User: My target is 7,8-dihydroneopterin aldolase from Bacteroidota.

Target sequence: MFTIQLNKMFFYAYHGVHKEETIVGTNFEVSVSISFDANKRVEKLSDTINYVSVYEIVKLKFATPEKLLETLAQNIAAAIYLIDNRINNIKISIAKLNAPIVNFVGEIGVTFEENY

Starting minibinder: SEKERLLARERELHEKIRKAPEKIYKAKEEEGLDDPEFLEKYGNSPDMREEDRLQRENAEVYRKYKAQ

Structure prediction before any mutation:
Amino acid sequence: MFTIQLNKMFFYAYHGVHKEETIVGTNFEVSVSISFDANKRVEKLSDTINYVSVYEIVKLKFATPEKLLETLAQNIAAAIYLIDNRINNIKISIAKLNAPIVNFVGEIGVTFEENY
Amino acid sequence: SEKERLLARERELHEKIRKAPEKIYKAKEEEGLDDPEFLEKYGNSPDMREEDRLQRENAEVYRKYKAQ
Repeated sequence: MFTIQLNKMFFYAYHGVHKEETIVGTNFEVSVSISFDANKRVEKLSDTINYVSVYEIVKLKFATPEKLLETLAQNIAAAIYLIDNRINNIKISIAKLNAPIVNFVGEIGVTFEENY
Repeated sequence: SEKERLLARERELHEKIRKAPEKIYKAKEEEGLDDPEFLEKYGNSPDMREEDRLQRENAEVYRKYKAQ
């Protein structure tokens, strides 16, 4: 079994319920872990999960504002699973980071994990 | 100062990032494309590459600012 990690993806986006979040925006750090069963020795691209497709899906979902980070994580996981049915586990971590201009101190985040 | 320069650049980048999704994702909605179909058709478009470039530069500006 292999686990593929896309760690520390960074996006500026507008998720949240407060006006400063939805109008001004926030920096986010996202990490994704994907486990899959290769049914043979991995030698070519089709034998593994397409990392570029995973990144593109994450980017696409971050471009659509959501009120809750939990909803965003669930939507990302669902979209990734559709890429390849060999996937048996997805773990997503999203952290909302302080903006350099904003005086807010602290980080809020969610972690979502699902087995398939 | 370097800090002020980075903040000014950050504001400029955020303005461009705010506008990008409407331009890029309108086609997805209008054509009824699911995620794989949209990415296959538009994933390497000039608009998608520009958004990617803006997000990368924003990450670099943020990192430099935090290092101050």

How does this 68-residue design sit?

Advisor: Its three helices all reach the target. On helix 1, H14 and R18 meet target Y12 and Y14. On helix 2, D35, F38 and L39 gather around target L60. Helix 3 runs past target K59, Y12, F10 and N27. All structures and outcomes here are computed, not measured, so real binding may differ.

User: With that as the reference, does K28Y disrupt association?

Advisor: Yes, association is predicted to weaken. On helix 1, K28 only grazes target L60, while tyrosine rests against it. That closer contact doesn't explain the loss.

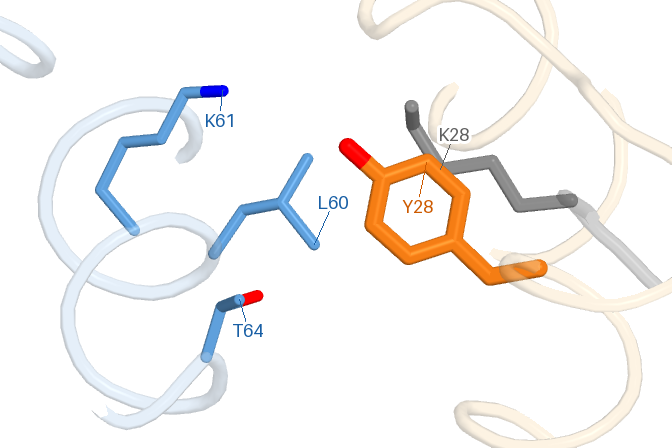
K28Y near target L60, K61 and T64, with the old side chain gray, the new one orange and target residues blue. These views use one predicted model apiece and draw its polar contacts as dashes; the discussion ignores those that don't recur across predictions.

User: Is complex formation favoured or disfavoured by R18V?

Advisor: Disfavoured, in the prediction. Valine still touches target Y14 but cannot make arginine's hydrogen bond to the target I23 backbone. Binder H14 also loses its bond to target Y12, and both losses may contribute.

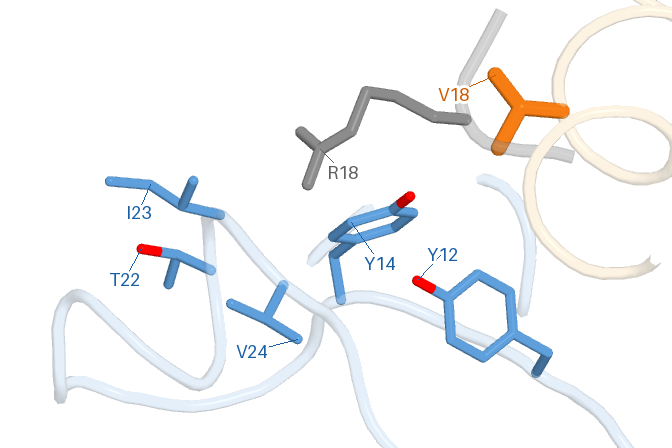
R18V near target Y12, Y14 and I23.

User: Would R18I+N58M hurt how the binder sticks?

Advisor: Yes, it's predicted to hurt badly. The edits remove side chains that hydrogen-bond to target I23 and N27, but no reliable pose emerges, and their effects can't be separated.

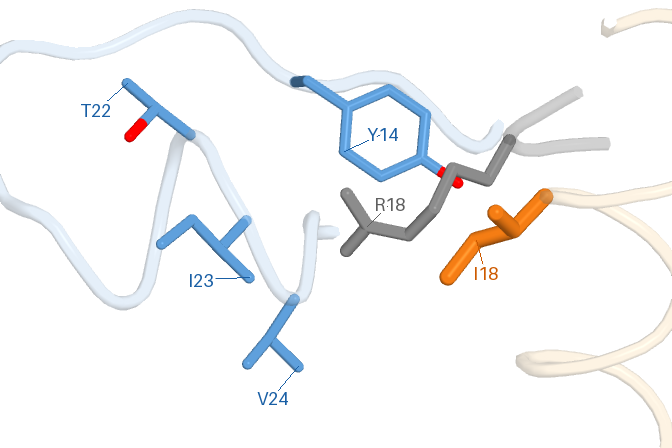
R18I near target Y14 and I23.

User: Consider F38M+Q55V. Does it raise, lower or preserve binding?

Advisor: It lowers predicted binding sharply. In the reference, F38 leans on target L60, and Q55 bonds to the target Y12 backbone. Valine's side chain cannot make that bond, though the variant's placement is too uncertain to blame either edit.

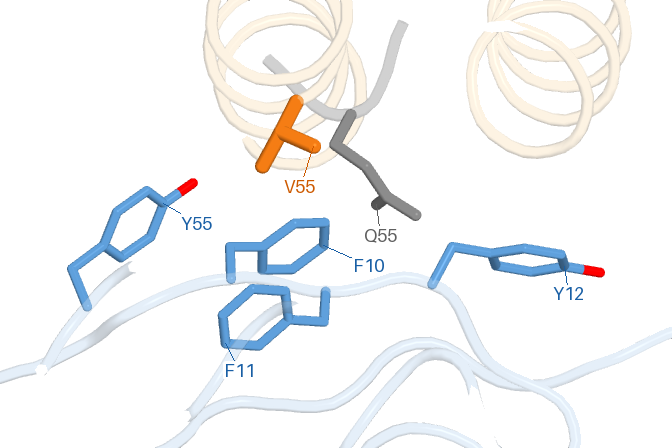
Q55V near target F11 and Y12.

User: If H14V+N58Y were built, would it beat the reference?

Advisor: Probably not; it's expected to fall far short. H14 and N58 hydrogen-bond to target Y12 and N27 respectively. A small nonpolar group and a bulky ring may suit those sites poorly, but there is no dependable pose to check.

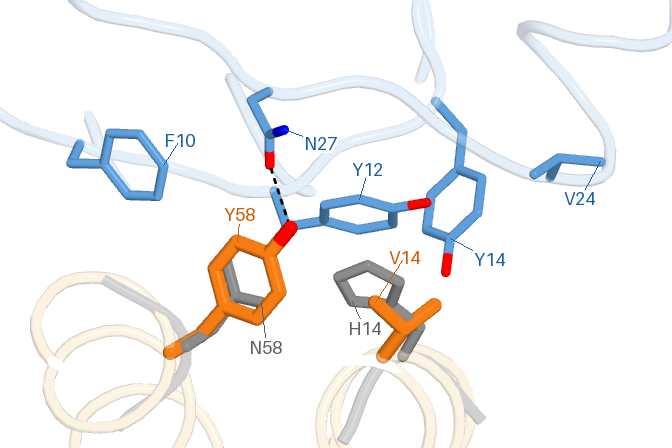
N58Y and H14V near target Y12, Y14 and N27.

User: Does Q55R make the binder stick better?

Advisor: No, modelled binding gets worse. Q55, on helix 3, lies against target F11 and Y12. A long, charged arginine may fit this aromatic strand poorly, although its placement is unresolved.

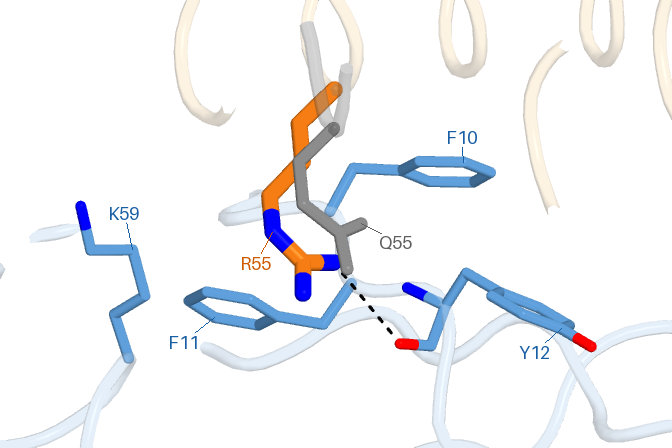
Q55R near target F11, Y12 and K59.

User: Does R11K disrupt association?

Advisor: No, predicted association is essentially unaffected. R11 on helix 1 merely brushes target I101, and lysine makes no lasting contact, so little seems at stake.

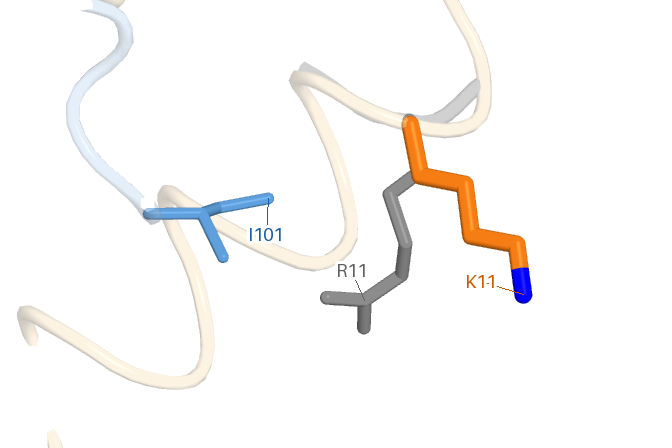
R11K near target I101.

User: Is complex formation favoured by E10W+R18V?

Advisor: It's computed to be strongly disfavoured, with no trustworthy pose. R18V is already unfavourable alone. Replacing E10, which touches target P100, with bulky tryptophan may add to the cost.

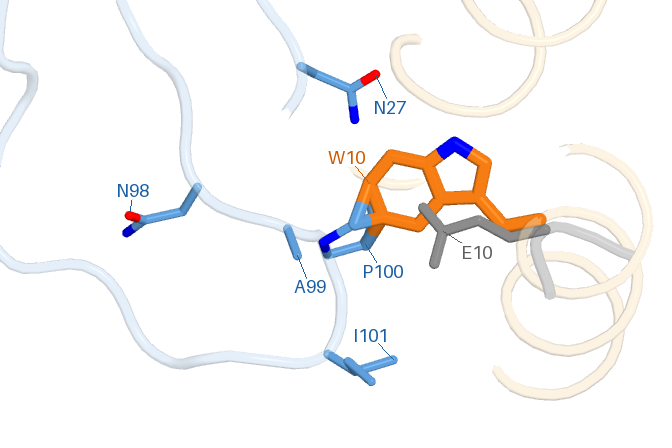
E10W near target N27 and P100.

User: Would F38L hurt binding?

Advisor: Yes, it's predicted to hurt. Leucine still reaches target L60, but binder Y25 loses target L60 and A63, while binder P21 picks up the latter. The larger ring may help hold this patch together.

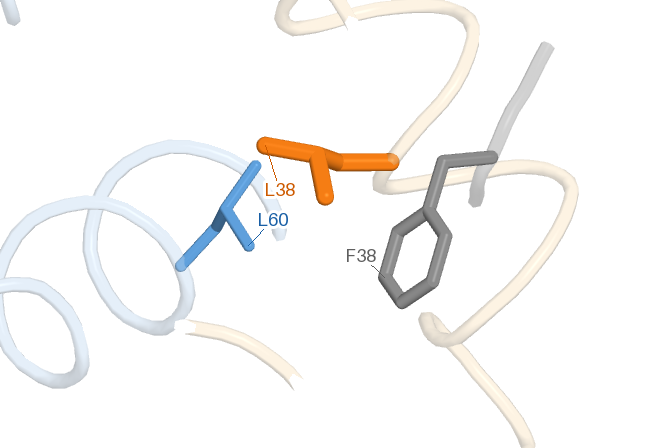
F38L beside target L60.

User: Consider P21Q. Does it raise, lower or preserve binding?

Advisor: It raises predicted binding and becomes the reference. Proline on helix 1 scarcely reaches target A63. Glutamine nestles against target Y14 and A63 and hydrogen-bonds to the target Y12 backbone, while binder Y25 shifts to target T64. The new bond plausibly helps, as may removing a proline from a helix.

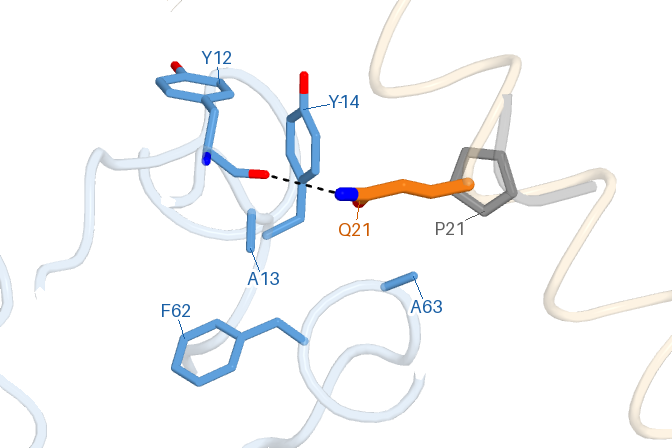
P21Q near target Y12, Y14 and A63.

User: Would a Q55F variant beat this reference?

Advisor: Probably not; they're predicted to be even, so Q55 stays. Phenylalanine gives up the backbone bond to target Y12 but lies against target F11, Y12 and K59. Aromatic packing may repay the lost bond.

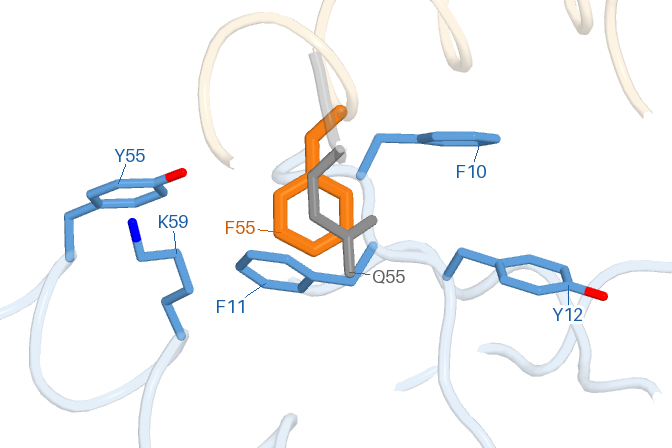
Q55F near target F11, Y12 and K59.

User: Does H14I+D52W make the binder stick better?

Advisor: No, binding is expected to worsen. Isoleucine still touches target Y12 but loses histidine's hydrogen bond to it. On helix 3, tryptophan trades the salt bridge with target K59 for packing against target Y55 and K59. Either polar loss could matter.

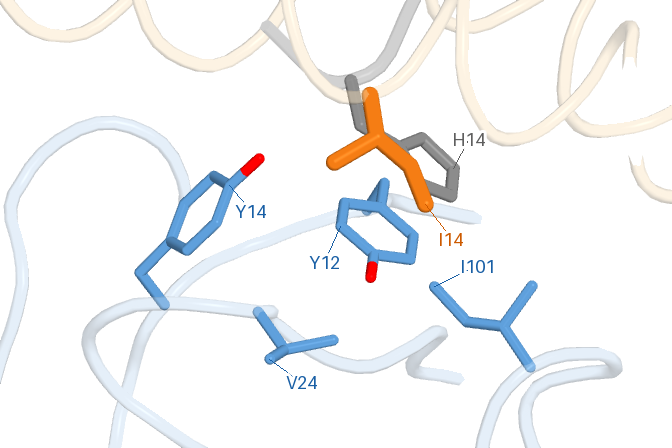
H14I near target Y12 and Y14.

User: Does E2L+K28Y disrupt association?

Advisor: No, predicted association improves, and both edits join the reference. Position 2 makes no steady target contact either way. Y28 keeps lysine's contact with target L60, adds target T64 and hydrogen-bonds to target K61. Since K28Y alone hurts the starting design, the difference may come from Q21 being present, from E2L, or both.

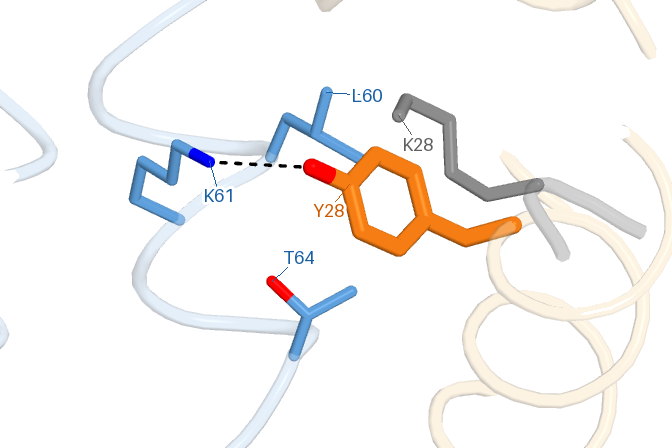
K28Y near target L60, K61 and T64.

User: Is complex formation favoured or disfavoured by E10M+P36A?

Advisor: Favoured, by prediction, so both are carried forward. E10 skims target N27 and P36 touches target L82, whereas neither replacement holds a target contact. The contacts don't explain the gain. Both new residues suit helices, which might help the fold.

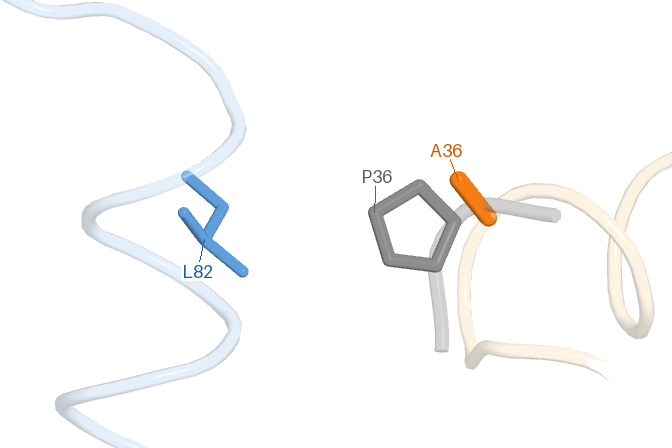
P36A near target L82.

User: Would K66H hurt how it sticks?

Advisor: No, no real effect is predicted, and K66 stays. Neither side chain at this helix 3 position steadily engages the target.

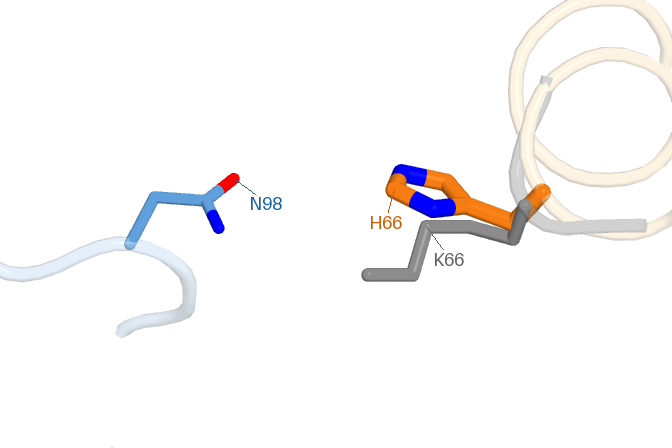
K66H near target N98.

User: Consider D52N+N58M. What happens to binding?

Advisor: Predicted binding drops steeply. The salt bridge to target K59 becomes a neutral side chain's hydrogen bond, and methionine touches target Y12 instead of bonding to target N27. Binder H14 also loses its bond to target Y12. Added nonpolar contacts apparently cannot compensate.

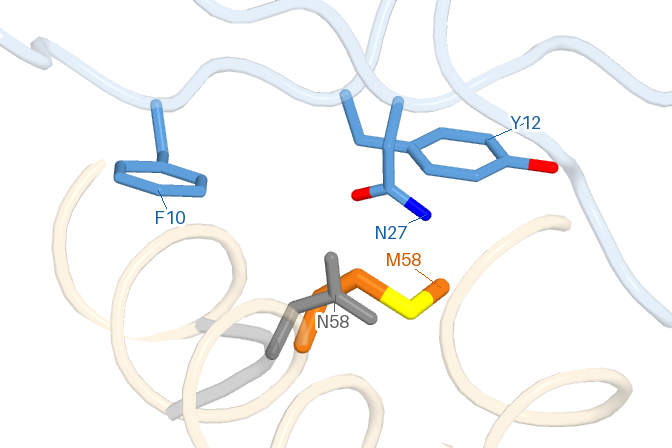
N58M near target F10, Y12 and N27.

User: If L39F were built, would it beat the reference?

Advisor: Probably not; it's predicted to fall far short. Like leucine, phenylalanine meets target E56, I57 and L60, but binder Y28 and D35 both lose target L60. The ring may be too bulky here, displacing its neighbours.

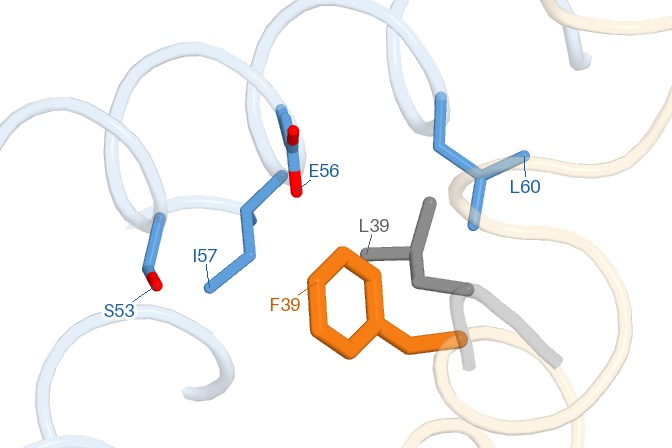
L39F near target E56, I57 and L60.

User: Does Q21P make the binder stick better?

Advisor: No, modelled binding becomes far worse. Restoring proline removes the bond to the target Y12 backbone and this position's packing against target Y14 and A63, supporting a direct role for glutamine.

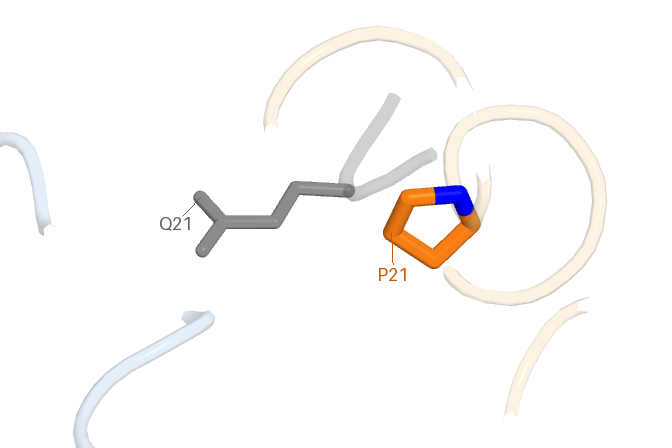
Q21P, with the old binder laid onto the new pose and no target residue close enough to draw.

User: Does I24F+N58T disrupt association?

Advisor: Yes, severe disruption is predicted. On helix 1, I24 lightly touches target L60 and A63, while phenylalanine finds no stable partner. Threonine rests on target F10 without asparagine's bond to target N27. That loss is a plausible cause, but isn't isolated.

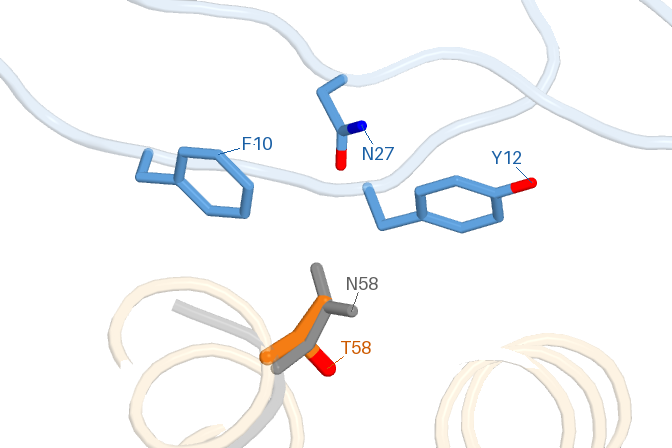
N58T near target F10, Y12 and N27.

User: Which design is best overall, and what does this target want?

Advisor: The best carries E2L+E10M+P21Q+K28Y+P36A. It is predicted to bind far better than the start, with a confidently modelled interface.

Final sequence: SLKERLLARMRELHEKIRKAQEKIYKAYEEEGLDDAEFLEKYGNSPDMREEDRLQRENAEVYRKYKAQ

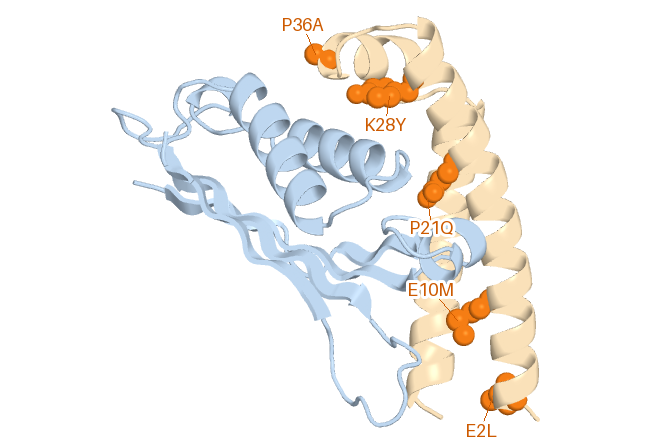
The final complex, with the target pale blue, the binder pale orange and side chains that differ from the start as orange spheres.

Along the target's F10 to Y14 stretch and nearby N27, the predictions favour side chains that combine packing with hydrogen bonding. Binder Q21 is the clearest case, supported by edits in both directions. H14 and N58 also look worth keeping, although they are only ever replaced alongside other edits. Position 18 prefers arginine to valine, and position 55 accepts glutamine or phenylalanine but fares worse with arginine. Binder A59 and Y62 cover target F10, though neither is varied.

Around target L60, the predictions favour closely fitted hydrophobic groups: phenylalanine at binder position 38 and leucine at 39. Binder Y28 joins this patch, but its value may depend on context. Acidic binder residues flank it, with D35 pairing with target K61 and D52 with target K59.

The predictions argue against proline at 21, a smaller side chain at 38, extra bulk at 39, and assuming that more nonpolar contact will repay a lost hydrogen bond or salt bridge.